# Mutating an antibody Fv against a DUF5615 family PIN-like protein

The target is a DUF5615 family PIN-like protein from Synechococcus elongatus, and the binder is an antibody Fv.

Target sequence: MKLLIDENLSPLLAQYAEQRRGYIAEAVHNIGFKRTSDEEIFAYAITHQQVVVTINYKDFLYLAQRLDPHPGVIVIREAGLSRSQQWERLDAALEYLEDLGTDLINQILEVKGIAEFRILQIPPL

Starting Fv: VH: EVQLVESGGGLVKPGGSLKLSCAASGFDFDEYLMSWVRQTPEKRLEWVAMIEYNGRRKYYPDSVKGRFTISRDNAKNTLYLQMSSLRSEDTAMYYCARTGAAFKFAYWGQGTLVTVSA VL: DIQMTQSPASQSASLGESVTITCLASQTVGYLLAWYQQKPGKSPQLLIYAADLLADGVPSRFSGSGSGTKFSFKISSLQAEDFVSYYCQQSGNQLITFGGGTKLEIK

Predicted structure:
């Protein structure tokens, strides 16, 4: 599983995912260019087989319903998190997915807290 | 600048125990996955343990599971491998390695030799 | 367990030639394959990771390709220092295994 960290999260999450957990990860901030829409970010992630990590639940829920198959989305639902708190949520989410032993193809993982997860099949069917 | 220095190797009889150490410097040790990789006299490379940056989760192949324990002391920048119930096939050069993205091993120590012989 | 079959076990070649080494996985590892060089008496050194990405400081005469179950490693324009051993490594299931190695000898 490869990760793409959305602009609204710290780009250091990609570095932490690589160093601390061994994932291949990019940050949208570092791909770098001009501000891009969520649709462009999701299309990029699909092409590169990346799971998007974001706080933007509604936009990526909408995109995931339209653009399948997709590699999946991890949505951190809590607001106002510091960088270290963002990592705690991502770290816990990655641990949860590792324990399940499944991919996130056509799924969204909601991260509602360090120990509170919900997986949605999107699109259903 | 990254340095990994293994120690604690030696001669041990079958069924015995040995604890290896790896002193790390030149990087933030508590930020990284760490592994032990061994090389047999036949020159085969075998991964034998991995530990997460915070020490919470540990991973082993079946060949050593239950006999080897990886651990770390982040305050001392030191990685450990406790080996028990040693067998002749555990004879190898044991390397400490920093584990990166895609579980690559970009940094290795010089190794410490473990010989298991009657 | 994912078994890695590395071939050939040894190969002779001359300076300036190109060689290709192959690793086959018993099941898909995606792109999670690395290549190492090992000089006599030294620890292994990373050359390629994620199938085709060059590690820092590695000369461009080294390259990797492949995905899934079949991977190739190529050395173009062999230099004297290249006649050493090479290993592949898979990590497709977070359990790591290495190929059996290839010793490259000067003809």
């Amino acid at each position: 599983m490869k990760l793409l960290i959305d602009e609204n999260l710290s780009p250091l999450l990609a570095q932490y995912a690589e160093q601390r957990r061994g994932y291949i990860a990019e940050a949208v901030h570092n791909i770098g260019f001009k501000r891009t829409s969520d649709e462009e970010i999701f299309a990029y992630a699909i092409t590169h087989q990346q799971v998007v990590v974001t706080i933007n639940y509604k936009d990526f829920l909408y995109l995931a319903q339209r653009l399948d198959p997709h590699p999946g989305v991890i949505v951190i639902r809590e607001a106002g998190l510091s960088r270290s708190q963002q990592w705690e949520r991502l770290d816990a989410a990655l641990e949860y997915l590792e324990d399940l032993g499944t991919d996130l193809i056509n799924q969204i993982l909601e991260v509602k807290g360090i120990a509170e997860f919900r997986i949605l099949q999107i699109p259903p069917l | 600048e990254v340095q990994l220095v293994e120690s604690g190797g030696g001669l041990v009889k079958p069924g015995g125990s040995l604890k290896l150490s790896c002193a790390a410097s030149g990087f933030d040790f508590d930020e990284y996955l760490m592994s032990w990789v061994r090389q047999t006299p036949e020159k085969r490379l075998e991964w034998v343990a991995m530990i997460e940056y915070n020490g919470r989760r540990k991973y082993y192949p079946d060949s050593v599971k239950g006999r080897f324990t990886i651990s770390r002391d982040n305050a001392k920048n030191t990685l450990y491998l406790q080996m028990s119930s040693l067998r002749s096939e555990d004879t190898a050069m044991y390397y400490c390695a920093r584990t990166g993205a895609a579980f690559k091993f970009a940094y290795w120590g010089q190794g410490t030799l473990v010989t298991v012989s009657a | 367990d994912i078994q890695m079959t590395q071939s050939p076990a040894s190969q002779s070649a001359s300076l300036g030639e190109s060689v290709t080494i192959t690793c086959l996985a018993s099941q898909t590892v995606g792109y999670l394959l690395a290549w190492y060089q090992q000089k006599p008496g030294k620890s292994p050194q990373l050359l390629i990771y994620a199938a085709d990405l060059l590690a820092d400081g590695v000369p461009s005469r080294f390259s990797g390709s492949g995905s899934g179950t079949k991977f190739s490693f190529k050395i173009s324009s062999l230099q004297a220092e290249d006649f050493v051993s090479y290993y592949c490594q898979q990590s497709g299931n977070q359990l790591i295994t290495f190929g059996g190695g290839t010793k490259l000898e000067i003809k």

The site spans a helix and loop from E18 to I24, a second helical surface bearing W87, D91, E95, E98 and D99, and nearby K2. Numbering is sequential along each chain. Binder residues carry the prefix VH or VL, and all others belong to the target.

Every structure and change in binding described here comes from computation, and none has been confirmed by measurement. Each mutant is built on and compared with the reference, the best design up to that point.

## VH E31W

In predicted binding, is the VH E31W mutant an improvement or a regression over the starting design? A large regression.

VH E31, in CDR-H1, forms a salt bridge with R20. Tryptophan removes the charge and adds a bulky ring, and either change could be responsible. The mutant has no reliably modelled complex and is discarded.

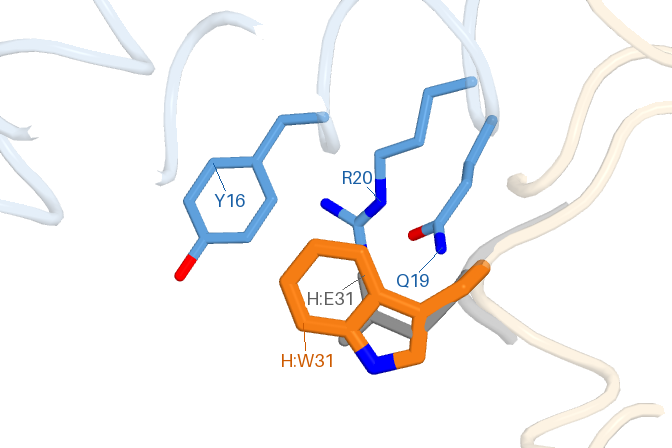
VH E31W beside target Y16, Q19 and R20, with the old side chain gray, the new one orange and target residues blue. The close-ups each come from a single predicted structure, whose polar contacts are dashed; the description keeps to bonds found in a majority of the models.

## VH E31D

Would VH E31D leave the Fv binding any differently from the reference? Yes, it is predicted to bind more strongly.

Aspartate keeps the salt bridge with R20 on a side chain one carbon shorter. It may lose less freedom on pairing, though the contacts themselves do not explain the gain. Elsewhere, VH E52 now lies near the like-charged E95. This mutant becomes the reference.

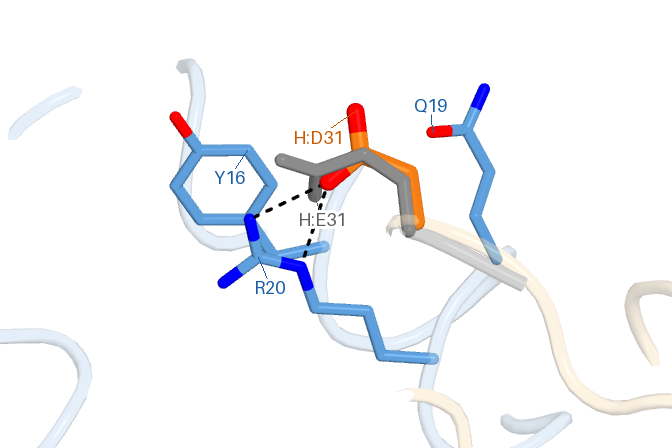
VH E31D with target Y16, Q19 and R20.

## VH E52I

Imagine an Fv that differs from the reference only by VH E52I. How would its affinity compare? Its predicted affinity is roughly unchanged.

VH E52, in CDR-H2, pairs with R21 but sits close to the acidic E95 and E98. Isoleucine gives up both attraction and repulsion and simply rests against R21. VH Y53 gains a backbone hydrogen bond with R20, and VH Y59 bonds to E98, while VH Y32 loses its hydrogen bond to Q19 and VH L33 leaves R20. These exchanges plausibly cancel, and the reference stays.

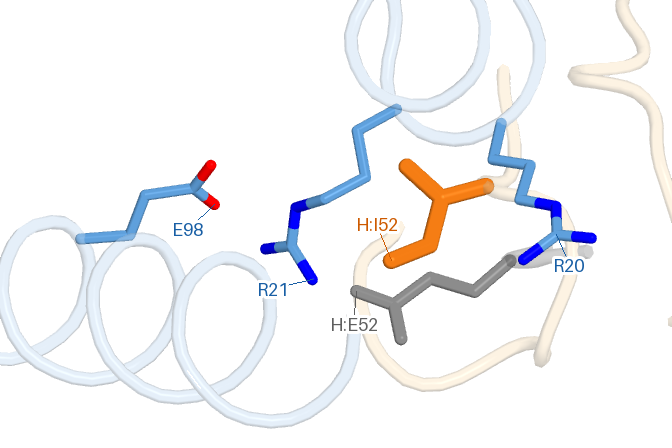
VH E52I with target R20, R21 and E98.

## VH A101G

Does VH A101G leave binding intact? No, it is predicted to impair binding.

The methyl group of VH A101, in CDR-H3, lies against E18. Glycine only grazes E18, G22 and Y23. Lost packing and a more flexible loop probably outweigh any relief from VH E52 no longer being close to E95. Alanine is retained.

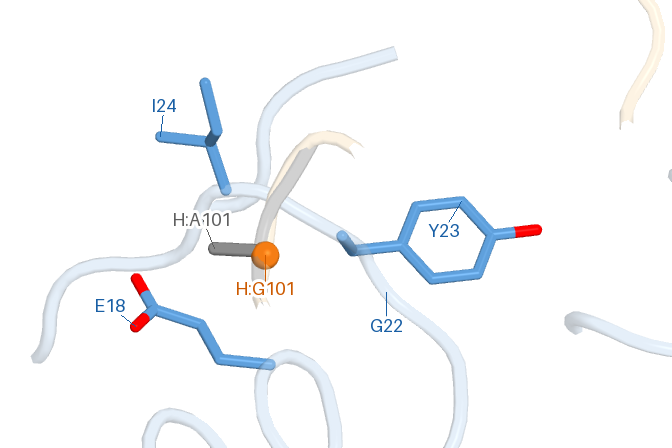
VH A101G with target E18, G22, Y23 and I24.

## VH Y32N and VH L33R

What is the best estimate: do VH Y32N and VH L33R together strengthen, weaken or preserve binding? They weaken it greatly, by this estimate.

In the reference, VH Y32 packs against and hydrogen-bonds to Q19, while VH L33 makes a backbone hydrogen bond with Q19 and touches R20 and R21. Asparagine removes the ring, and arginine brings positive charge toward two target arginines. Either could be harmful, but no dependable pose emerges to show how. Neither is kept.

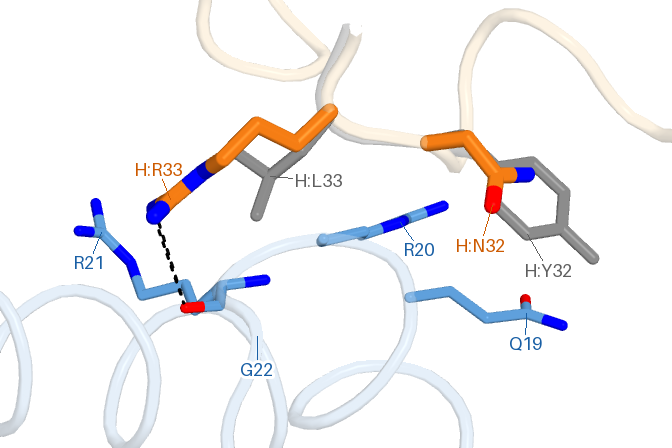
VH Y32N and VH L33R with target Q19, R20, R21 and G22.

## VH F103Y and VL V29I

Is the mutant with VH F103Y and VL V29I an improvement or a regression in predicted binding? A regression.

VH F103, in CDR-H3, packs against G22. As tyrosine, it instead hydrogen-bonds to the backbone of R21. VL position 29, in CDR-L1, has no lasting target contact with either side chain. The cost could come from the lost packing or from an indirect effect on CDR-L1. The pair is dropped.

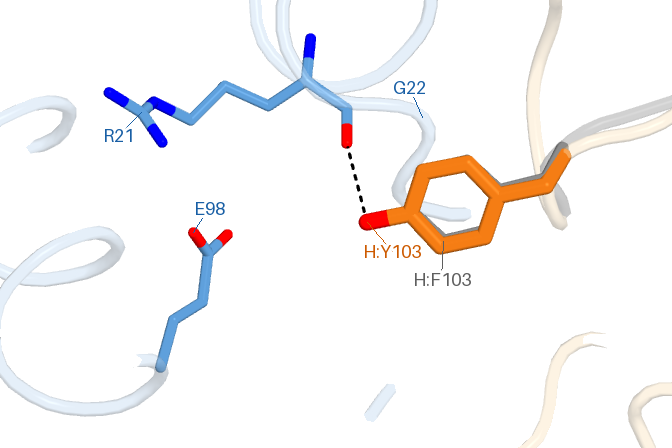
VH F103Y with target R21, G22 and E98.

## VH E52I and VH F103Y

Would combining VH E52I with VH F103Y make the Fv bind any differently? Yes, more strongly, according to the prediction.

VH I52 again trades its charged contacts for packing against R21, and here VH Y103 keeps its ring on G22. VH Y53 gains the backbone bond with R20 and packing against D91, and VH Y59 bonds to E98. VH Y32 loses its hydrogen bond to Q19, and VH L33 leaves R20 and R21.

Because VH E52I alone is neutral, the tyrosine appears to help in this setting, although the contacts do not clearly show why. Both mutations enter the reference.

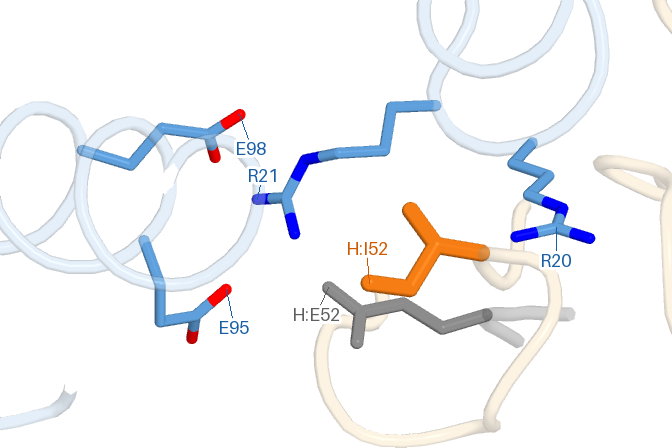
VH E52I with target R20, R21, E95 and E98.

## VH Y32F and VL N93R

Suppose the only differences from the reference are VH Y32F and VL N93R. How would affinity compare? It is expected to be comparable.

VH Y32 now only packs against Q19, which phenylalanine also does, so the hydroxyl seems dispensable. VL position 93, in CDR-L3, holds no steady contact as asparagine or arginine. The reference is unchanged.

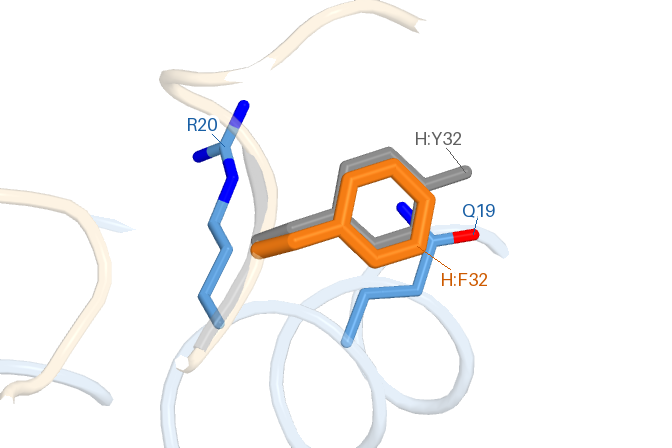
VH Y32F with target Q19 and R20.

## VH Y32L and VH Y53F

Do VH Y32L and VH Y53F leave binding intact? No, they are predicted to impair it severely.

VH L32 still touches Q19, and VH L33 regains R21. VH F53 keeps the backbone bond with R20 and the packing against R20 and W87. Without the hydroxyl, however, it loses the hydrogen bonds to W87 and D91, along with its packing against D91. That is the likeliest cause, though losing the ring at VH 32 may contribute. Both tyrosines stay.

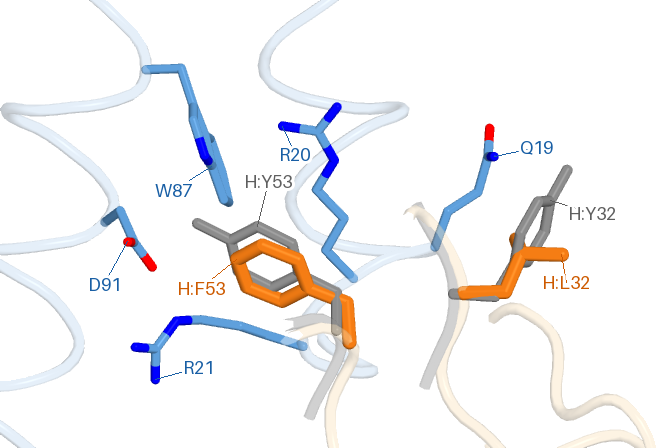
VH Y32L and VH Y53F with target Q19, R20, R21, W87 and D91.

## VH D31Y and VH L33D

Are VH D31Y and VH L33D likely to strengthen, weaken or preserve binding? They weaken it sharply, by the computed estimate.

Tyrosine cannot replace the salt bridge from VH D31 to R20. Aspartate at VH 33 puts a charge beside the backbone bond with Q19, where shedding water may be costly. No trustworthy complex is modelled, so blame cannot be divided, although the result echoes VH E31W. The mutant is set aside.

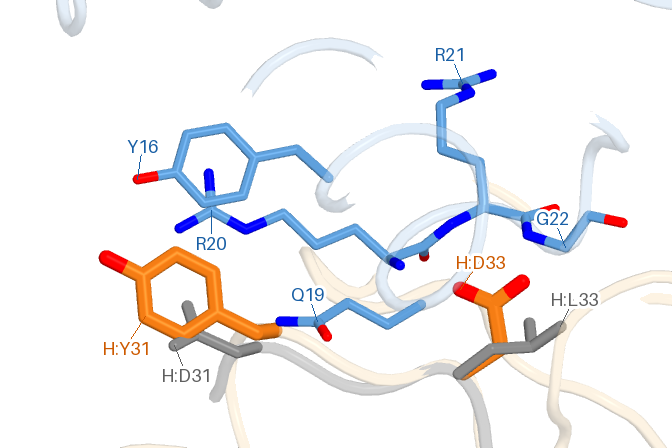
VH D31Y and VH L33D, laid onto the earlier design's pose, with target Y16, Q19, R20, R21 and G22.

## VL L32Y and VL S91G

For predicted binding, are VL L32Y and VL S91G an improvement or a regression? An improvement.

VL L32, in CDR-L1, touches only I24. Tyrosine packs against both Y23 and I24 and hydrogen-bonds to the backbones of M1 and I24. VL position 91, in CDR-L3, has no stable contact before or after, though glycine might make room for the ring.

VH R56 gains a salt bridge with E95, VH Y103 bonds to the R21 backbone, and VH L33 returns to R21. VH I52 stops packing against R21, and VH Y53 against D91. The new tyrosine is a plausible source of the gain, but neither mutation is tested alone. Both join the reference.

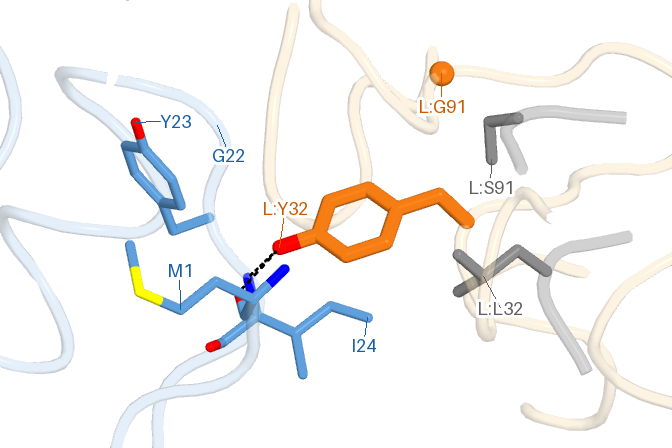
VL L32Y and VL S91G with target M1, G22, Y23 and I24.

## VH L33E and VL Y32M

Would VH L33E with VL Y32M bind any differently from the reference? Yes, far more weakly in the prediction.

VH E33 keeps the backbone bond with Q19 and the packing against R21, but its charge gains no salt bridge. VL M32 touches only I24, giving up Y23 and both hydrogen bonds. The bond from VH Y103 to R21 also disappears, as does the packing of VL Y31 against K2 and VL Q94 against E98. An unpaired charge and the missing tyrosine may both matter. Neither mutation is carried forward.

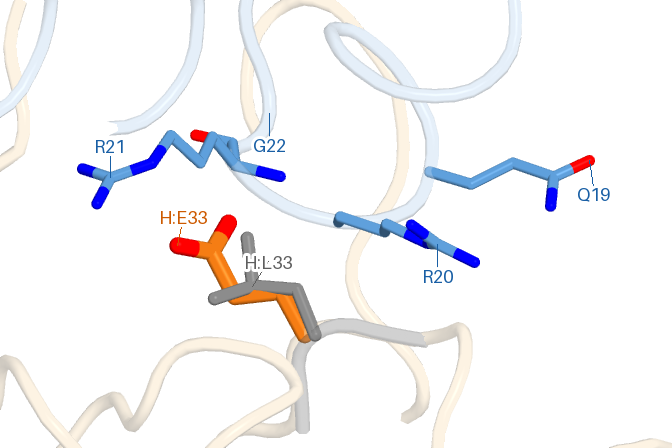
VH L33E with target Q19, R20, R21 and G22.

## VH N54V and VH R57Q

Picture the reference with VH N54V and VH R57Q, both in CDR-H2. How would its affinity compare? Predicted affinity is much lower.

VH N54 only brushes D91, and valine makes no lasting contact. VH R57, despite lying near the like-charged R21, forms salt bridges with E95, E98 and D99. Glutamine still packs against E95 and hydrogen-bonds to R21 and E98, but offers this acidic patch no charge. VH L33 also leaves R21. The lost salt bridges probably dominate, though valine could disturb the loop. The reference stands.

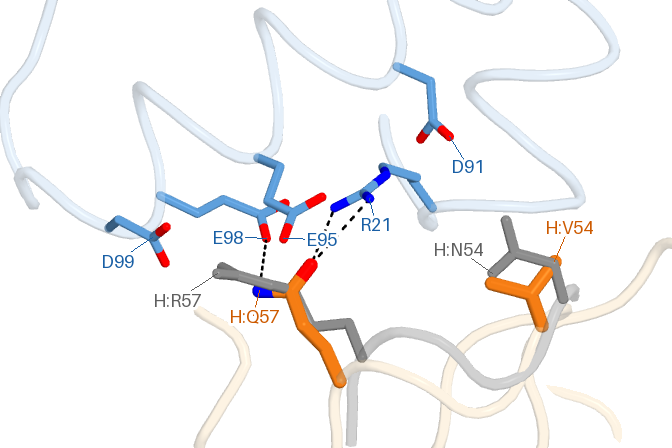
VH N54V and VH R57Q with target R21, D91, E95, E98 and D99.

## VH Y32F and VL N93R

On the present reference, do VH Y32F and VL N93R leave binding intact? Yes, predicted binding is essentially untouched.

VH F32 packs against Q19 as the tyrosine does. Unlike the asparagine it replaces, VL R93 now hydrogen-bonds to the backbone of target G101, without evident benefit. The pair is not adopted.

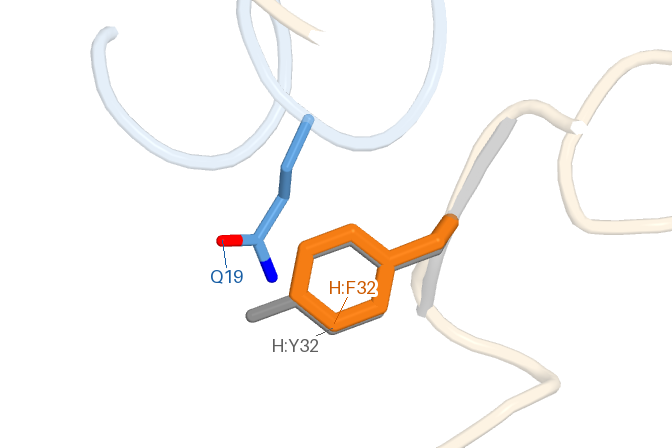
VH Y32F with target Q19.

## The resulting design and what the target wants

The best design carries VH E31D, E52I and F103Y with VL L32Y and S91G. It is predicted to bind far better than the starting Fv, and its interface is modelled with confidence.

Its sequence: VH: EVQLVESGGGLVKPGGSLKLSCAASGFDFDDYLMSWVRQTPEKRLEWVAMIIYNGRRKYYPDSVKGRFTISRDNAKNTLYLQMSSLRSEDTAMYYCARTGAAYKFAYWGQGTLVTVSA VL: DIQMTQSPASQSASLGESVTITCLASQTVGYYLAWYQQKPGKSPQLLIYAADLLADGVPSRFSGSGSGTKFSFKISSLQAEDFVSYYCQQGGNQLITFGGGTKLEIK

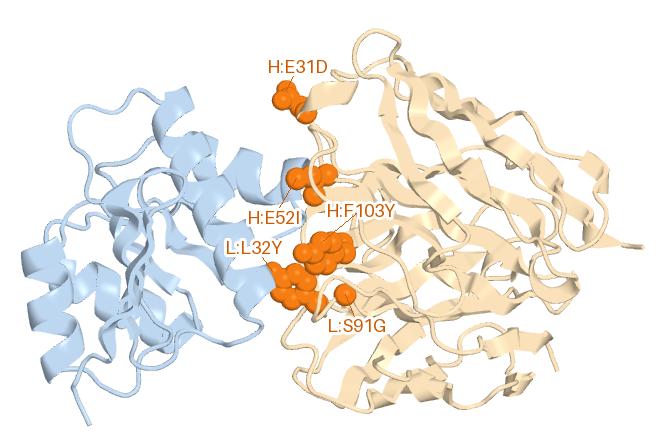
The whole final complex, with the target pale blue, the binder pale orange and side chains that differ from the start as orange spheres.

The predictions favor complementary charges on the two helical surfaces: an acid at VH 31 for R20, preferably aspartate, and arginine at VH 57 for E95, E98 and D99, supported by VH R56. Between them, they favor tyrosine at VH 53, whose hydroxyl reaches W87 and D91.

Along E18 to I24, they favor close packing and bonds to the target backbone. VH 32 takes either tyrosine or phenylalanine, VH 33 keeps leucine, and VH 101 prefers alanine to glycine. VH Y103 is favored together with VH I52, and VL Y32 together with VL G91.

The predictions argue against bulky aromatics at VH 31, glycine at VH 101, charges at VH 33, and losing the VH Y53 hydroxyl, the VH R57 charge or the VL Y32 ring. Only VH E31W and VH A101G support these warnings as single mutations, so the rest are inferences from pairs.